The target was 30S ribosomal protein S3ae from a Candidatus Pacearchaeota archaeon, possibly a single domain of it: MLKKKIIDVQVPLLGKTVEIFAAPEQLRGKTLRLDLTRELRGKNLEAVFQLVVNGEIVAKPKEIVLLQSYIRRLMRRGTSYVEDSFVYSSKDVKLRMKIFLITRKKVHRAIRAALRNKAREFLIGFCKEKSYEELFSLVLNGTIQKELGSKLRVIYPLSVCEIRRLKLEKS

The starting nanobody, numbered sequentially along its chain, was: EVQLVESGGGLVQPGGSLRLSCVGSGRTLSTYVVGWYRQAPGQEPEFLARINVIGRTAYADSVKGRFTISRDLAKSTVYLQMDYLKPEDTAVYYCNAITISGSDEAWGQGTQVTVSS

A model of the two together, with the target as the first chain:
Amino acid sequence: MLKKKIIDVQVPLLGKTVEIFAAPEQLRGKTLRLDLTRELRGKNLEAVFQLVVNGEIVAKPKEIVLLQSYIRRLMRRGTSYVEDSFVYSSKDVKLRMKIFLITRKKVHRAIRAALRNKAREFLIGFCKEKSYEELFSLVLNGTIQKELGSKLRVIYPLSVCEIRRLKLEKS
Amino acid sequence: EVQLVESGGGLVQPGGSLRLSCVGSGRTLSTYVVGWYRQAPGQEPEFLARINVIGRTAYADSVKGRFTISRDLAKSTVYLQMDYLKPEDTAVYYCNAITISGSDEAWGQGTQVTVSS
């Protein structure tokens, strides 16, 4: 039985150290899941971190997910929902983004398809020139959602334009 | 590869105020968590304040209510407003910026703040 100890993990996203109770020999490959809603004063969200051991133990973010309870609160009758999950290439990594759009009124399938296609087109170009660090920060601060929303509203008015999930992909 | 330069330090009387600036170059500060620390001679560095990538702030209890961190991303600058300064606040003040993954971290060279009558 491996002995567990209190271990300090640096979490740069939070700007602080958190303590975990774990066996030091099992740290490689270990992940942390934290609810960041209060600390980031954003949307109700959760982040998954990959622990990296190299002298210090550092939690690198690998996934951001909006909580299902938050998504349910956004849904309304008389609207259409558009979702799309796709893998985008950035300067340094591949990332899966899941978008979540709500139109102001119910719309035909052709409009939903146009929104989905335009979102992919925008995100392909947007991600290409940005790093892992930039993309995660821009999702967290809402910049991607605002710019995407501006492009999509040319097609049809949206009440919601969100990135429901951002996840690092393995190569 | 971000580079940080502090300014705004100096000599001030007890009860006075100073505003420190930390200017970033090379990269925008929008992807960095930025903080202020201080170190008096012979002491360990002390965390004072930080501002995260969405603009949320946190403070050490020792300065809460007296110090305010803010940022202007258009100017690539983070500020520390220090009010009601005491002789115990005398130290070299440093800004620090770190990416959310820890892949890049930088410190400024520091700016001296001296509070004396």

Every effect on binding described here, like every structure, was predicted by computation and not measured.

The first mutant, T99D+S101T, was a far poorer predicted binder than the starting design, which remained the parent. In the parent's CDR3, T99 rested against target E133, while S101 hydrogen-bonded to it through both backbone and side chain and touched target K60 and Y132. The mutant could not be placed reliably. An aspartate beside a glutamate may have been repelled, although the two swaps were not separated.

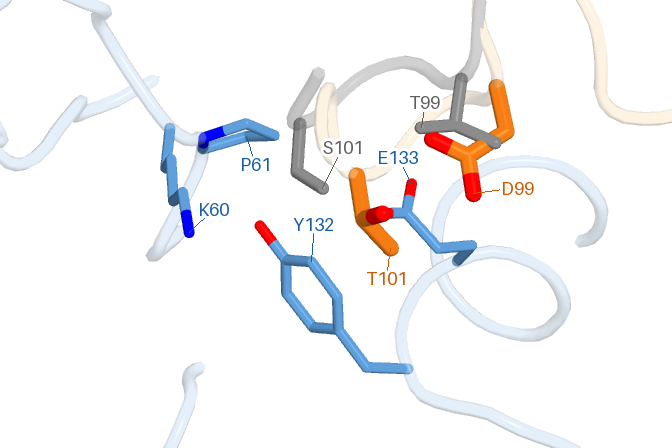
T99D+S101T laid onto the parent's pose near target K60, Y132 and E133, with old side chains gray, new ones orange and target residues blue. These views use one predicted model apiece and draw its polar contacts as dashes; only those that persist from model to model count as bonds in the text.

V33T+D104E gave a better predicted binder. In CDR1, V33 had leaned on target L13. Threonine has much the same shape but carries a hydroxyl, and T33 hydrogen-bonded to the backbone of target P12. Binder N52 also gained a hydrogen bond to target E39. CDR3 position 104 made no lasting contact before or after, so the contacts pointed to T33 without proving its role. Both swaps entered the new parent.

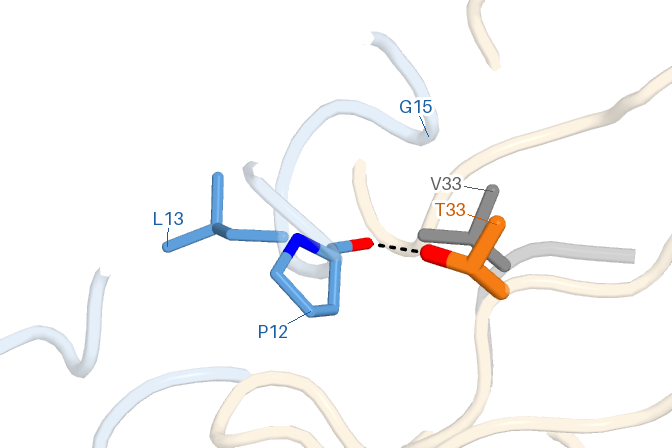
V33T beside target P12, L13 and G15.

With S30T+V53T, the nanobody became a much poorer predicted binder and had no dependable pose. S30 in CDR1 had only grazed target S137, and V53 in CDR2 had brushed target L13, S137 and N141. Such light contacts did not explain so large a loss. The parent was kept.

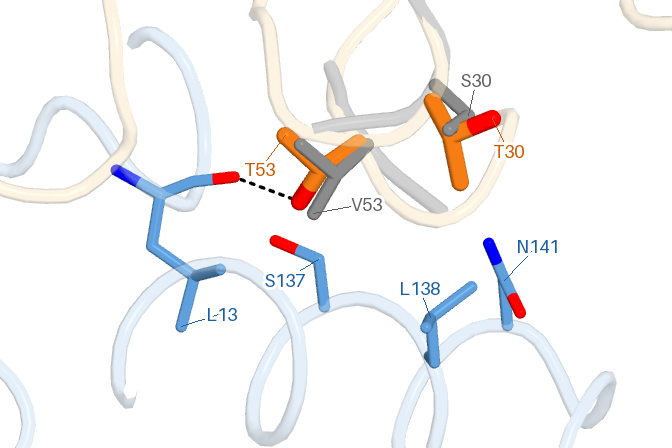
S30T+V53T with target L13, S137, L138 and N141.

T33V+I100F was a poorer predicted binder and was set aside. Restoring valine removed the bond to target P12. In CDR3, I100 had nestled against target L13, P61, E133 and F136; the phenylalanine added P12 but lost F136 and the backbone hydrogen bond to E133. The nanobody shifted, gaining CDR1 contacts with target L138 and N141 while losing CDR2 contacts with target L14, G15 and E39. Either swap could have been responsible.

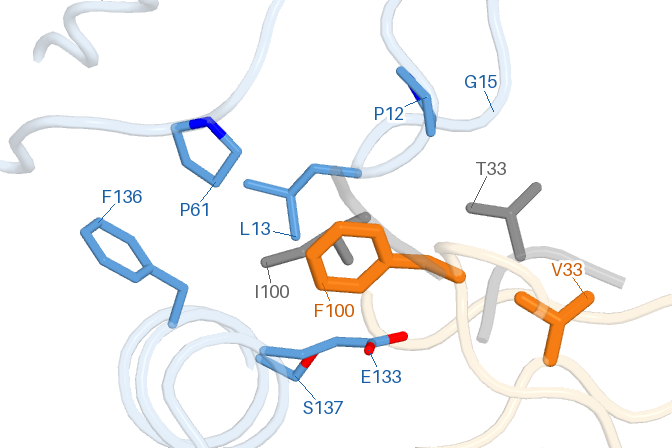
T33V+I100F among target P12, L13, P61, E133 and F136.

The mutant T33Y+S101N was a far poorer predicted binder, leaving the parent unchanged. Both swaps enlarged small hydroxyl-bearing residues that had made hydrogen bonds, T33 to the backbone of target P12 and S101 to target E133. No trustworthy pose emerged, so crowding and the loss of those bonds were only plausible causes.

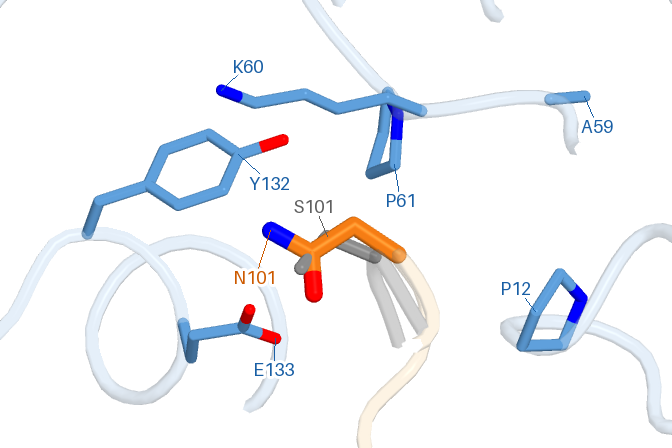
S101N laid onto the parent's pose near target K60, P61, Y132 and E133.

I98V+G102Y, both in CDR3, produced a much poorer predicted binder and was dropped. I98 had lain against target P12, which G102 only skimmed. The mutant's placement was uncertain. Valine may have shortened a useful hydrophobic contact, or tyrosine may have disturbed a loop shape that relied on glycine's flexibility.

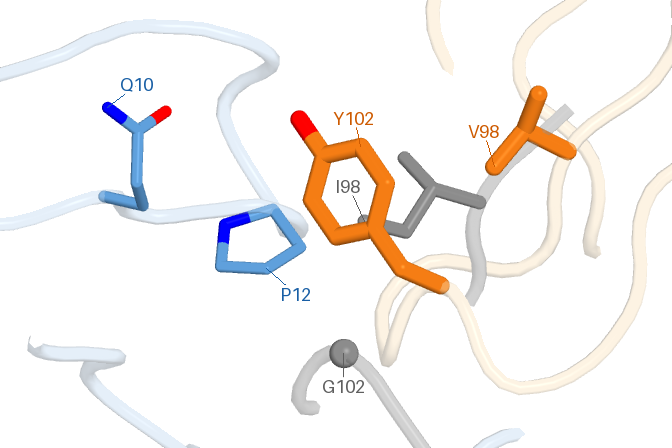
I98V+G102Y next to target Q10 and P12.

The swaps R56I+S101K made a far poorer predicted binder, with no settled pose, and were not kept. R56 in CDR2 had touched target E39 and R41, sitting close to the latter's like charge. On charge alone, removing it and offering a lysine to target E133 might look helpful. A long lysine, however, probably could not reproduce the close hydrogen bonding between binder S101 and that glutamate.

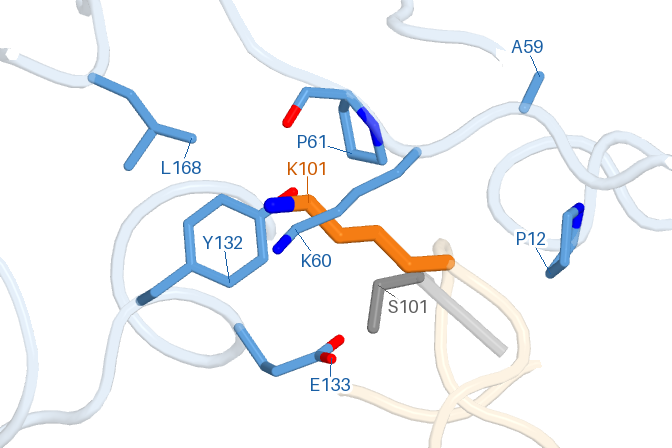
S101K laid onto the parent's pose among target K60, P61, Y132 and E133.

T31S+R56Y came out as a poorer predicted binder, so the parent stood. In CDR1, T31 had contacted target E134 and S137, whereas serine contacted E133 and E134. Binder Y56 stayed against target R41 but no longer reached target E39, and binder N52 lost its hydrogen bond to that residue. A new backbone bond between binder I100 and target L13 apparently did not compensate.

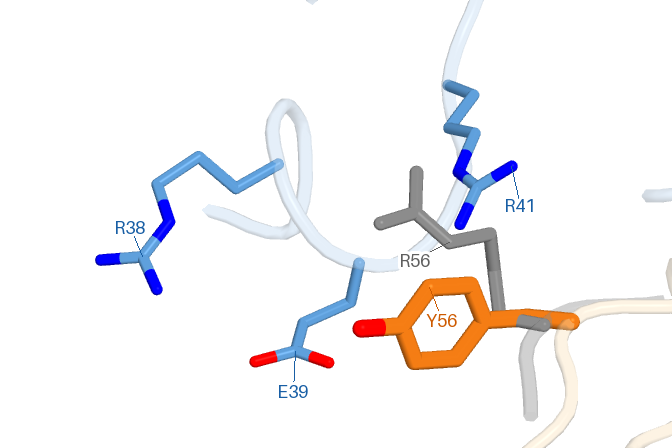
R56Y beside target R38, E39 and R41.

N52F+T99D was a much poorer predicted binder and went no further. N52 in CDR2 had sat against target L14 and hydrogen-bonded to both its backbone and target E39, bonds that a phenyl ring cannot make. The other swap again put an acid at a position facing target E133. Either could have done the harm, and there was no reliable pose to inspect.

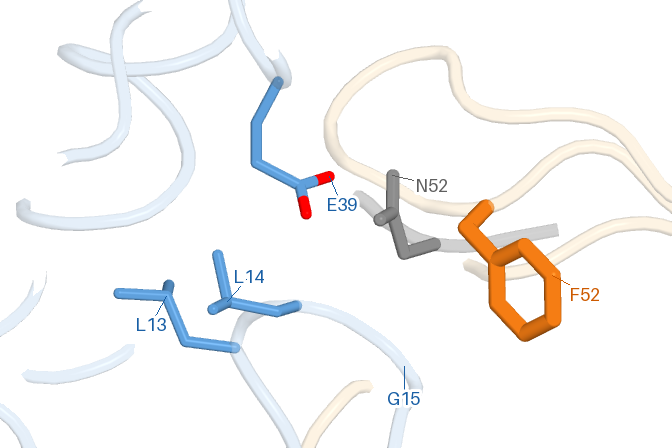
N52F with target L13, L14, G15 and E39.

Combining S30M+N52G yielded a far poorer predicted binder, which was discarded. Methionine merely traded a glancing contact with target S137 for one with L138. Glycine kept none of the asparagine's contacts with target L14 and E39. The losses also spread: binder I54 left target L40, binder I98 left target P12, and binder I100 lost its backbone bond to target E133. This suggested that N52 helped seat both CDR2 and CDR3.

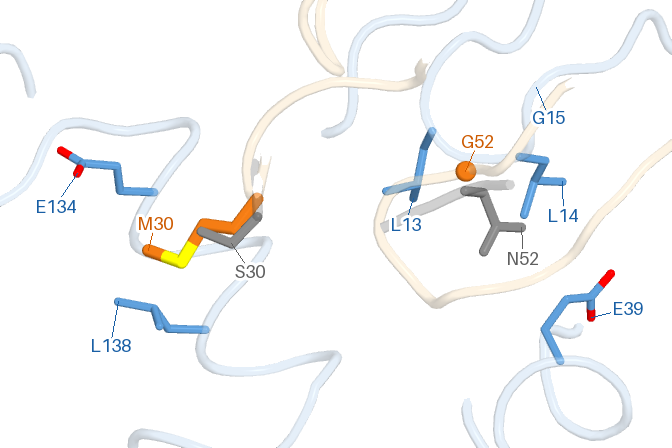
S30M+N52G near target L14, E39, E134 and L138.

T31S+R50I was a far poorer predicted binder than the parent, which was retained. Serine removed a methyl group from beside target E134 and S137, and isoleucine replaced the long CDR2 arginine that had reached target G15. The mutant could not be positioned with confidence, and these modest contacts left the size of the loss unexplained.

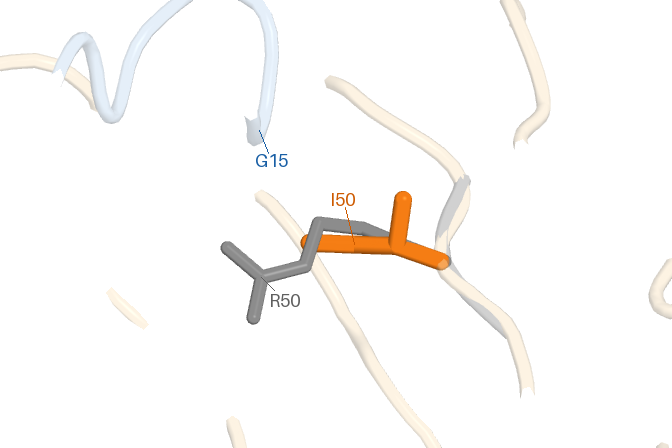
R50I laid onto the parent's pose beside target G15.

The CDR1 pair T31H+T33E resulted in a much poorer predicted binder and was not adopted. Histidine brought a ring to the place where T31 met target E134 and S137. Glutamate brought length and charge to the place where T33 bonded to the backbone of target P12. With no clear pose, a lack of room at these sites remained an inference.

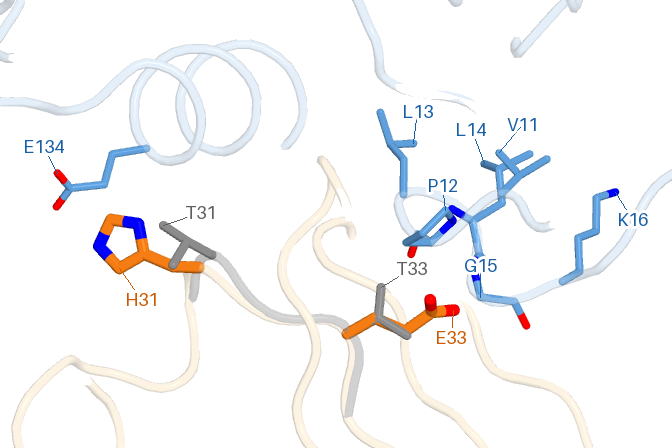
T31H+T33E laid onto the parent's pose near target P12, L13, G15 and E134.

T31A+I100F was a better predicted binder and became the parent. A31 lay against target E134 and L138, giving up S137. F100 covered target P12, L13, P61 and E133, and this time kept the backbone bond to E133. The nanobody shifted, and R27 in CDR1 gained a salt bridge with target E134 and a hydrogen bond to the backbone of target E129, though it also approached the like charge of target K91. In exchange, binder T33 lost its bond to target P12, and binder R50 and N52 lost their packing against target G15 and L14, respectively. Since I100F had also appeared in a poorer mutant, its value seemed to depend on its companions; the small alanine may have let CDR1 settle differently against the target helix.

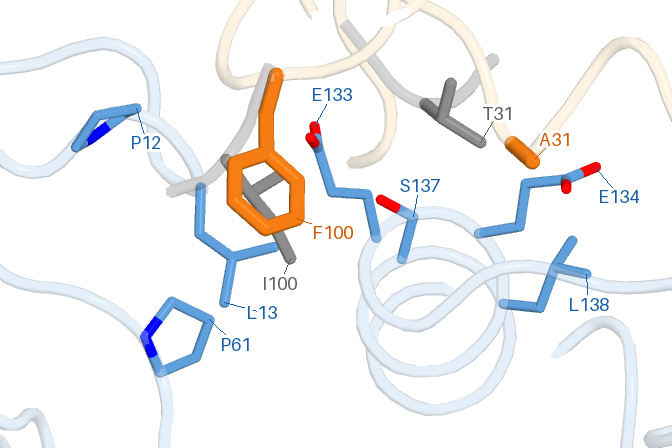
T31A+I100F among target P12, L13, P61, E133, E134 and L138.

Against this parent, F100I+S101T was a far poorer predicted binder and was abandoned. It removed the ring from target P12, L13 and P61 and added a methyl group to the residue hydrogen-bonding with target E133. No credible pose was found. The shifted arrangement may have depended on phenylalanine, or adjacent beta-branched residues may have strained the loop.

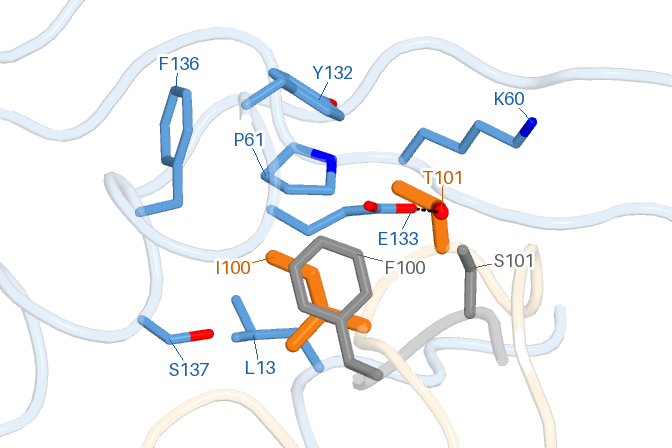
F100I+S101T with target L13, P61, Y132, E133 and F136.

R27Q+F100A left the nanobody a much poorer predicted binder, and neither swap was carried on. Neutral glutamine lost the salt bridge to target E134 and the bond to target E129, only brushing target K91 and E134. Alanine still touched target L13 and E133 and formed a backbone bond with L13, but no longer reached target P12 or P61. The pose moved: binder A31 and T33 gained hydrogen bonds, while binder T28, S30 and V53 lost contacts with target L138, T143 and N141, respectively. Both the lost charge and the lost hydrophobic surface could have mattered.

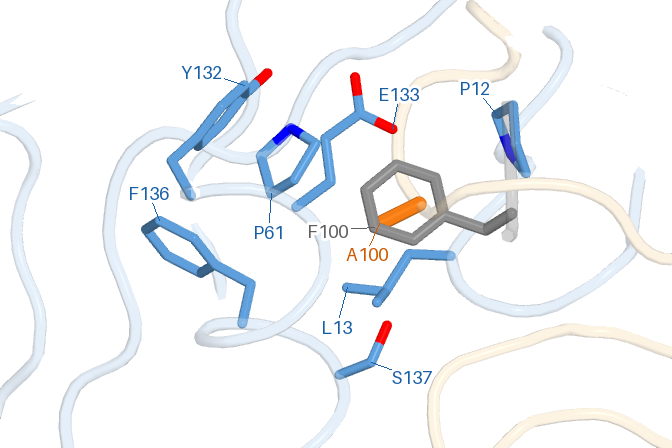
F100A facing target P12, L13, P61, Y132, E133 and F136.

T99V+S101T made a better predicted binder and took over as parent. V99 gave up threonine's hydrogen bond to target E133 but still rested against it. T101 kept a side-chain hydrogen bond to that glutamate and packed against it too. The backbone bonds from binder positions 100 and 101 to target E133 disappeared, while binder F100 gained contacts with target Y132 and F136. Fuller burial of the ring may have outweighed the lost bonds. S101T had been part of two far poorer mutants, so threonine there was evidently acceptable with suitable neighbors.

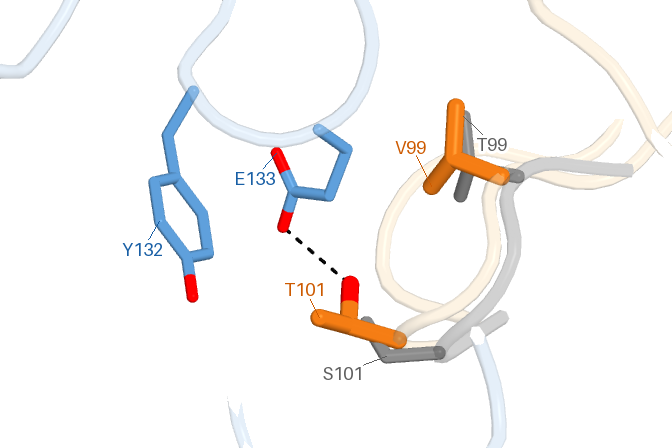
T99V+S101T beside target Y132 and E133.

R27L+V99R was a far poorer predicted binder, and the parent stayed. Leucine could not supply the arginine's salt bridge to target E134 or its hydrogen bond to target E129. Arginine at binder position 99 offered a charge opposite to target E133, but may have been too large for the space valine had filled. The mutant had no reliable pose to help tell these explanations apart.

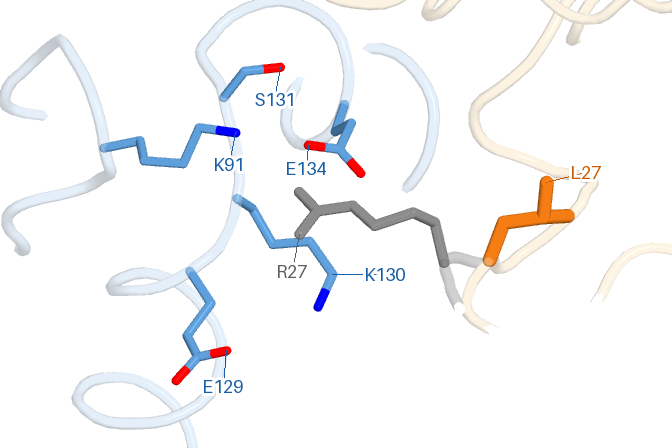
R27L laid onto the parent's pose near target K91, E129 and E134.

The best design overall carried T31A+V33T+T99V+I100F+S101T+D104E. It was a far better predicted binder than the starting nanobody, with a confidently modelled interface, and its sequence was: EVQLVESGGGLVQPGGSLRLSCVGSGRTLSAYTVGWYRQAPGQEPEFLARINVIGRTAYADSVKGRFTISRDLAKSTVYLQMDYLKPEDTAVYYCNAIVFTGSEEAWGQGTQVTVSS

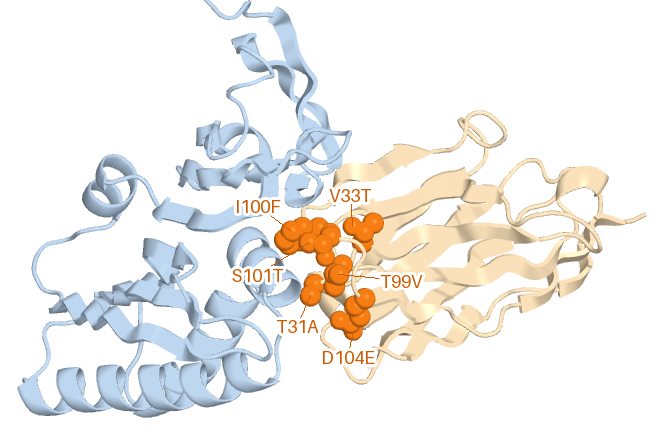
The whole final complex, with the target pale blue, the binder pale orange and the side chains that differ from the start as orange spheres.

Because swaps always came in pairs, the preferences at single positions are inferences. In CDR3, the predictions favored a phenylalanine at 100, spread over target P12, L13, P61, Y132 and F136. They favored compact residues around target E133: an uncharged one such as valine at binder position 99, and a small hydroxyl at 101, which shared the hydrogen bonding with binder S103.

In CDR1, they favored an arginine at 27 to reach target E134 and the E129 backbone, alanine at 31 against target E134 and L138, and threonine at 33, although its bond to target P12 did not persist. Binder T28, S30 and Y32 added contacts along the target stretch from E134 to T143. In CDR2, they favored keeping N52 for its bond to the backbone of target L14, with V53 against target S137 and N141. Binder I54, which was never varied, lay among target L14, E39, L40 and L140.

Predicted binding was poorer in mutants with a charge at binder position 99, asparagine or lysine at 101, bulky residues at 31, 33 or 102, or any tested replacement of R27, S30, R50, N52, V53, R56 or I98. Removing an arginine that sat near a like charge did not help in any pair tried. Above all, the predictions favored particular combinations, since I100F and S101T each appeared in both poorer and better mutants.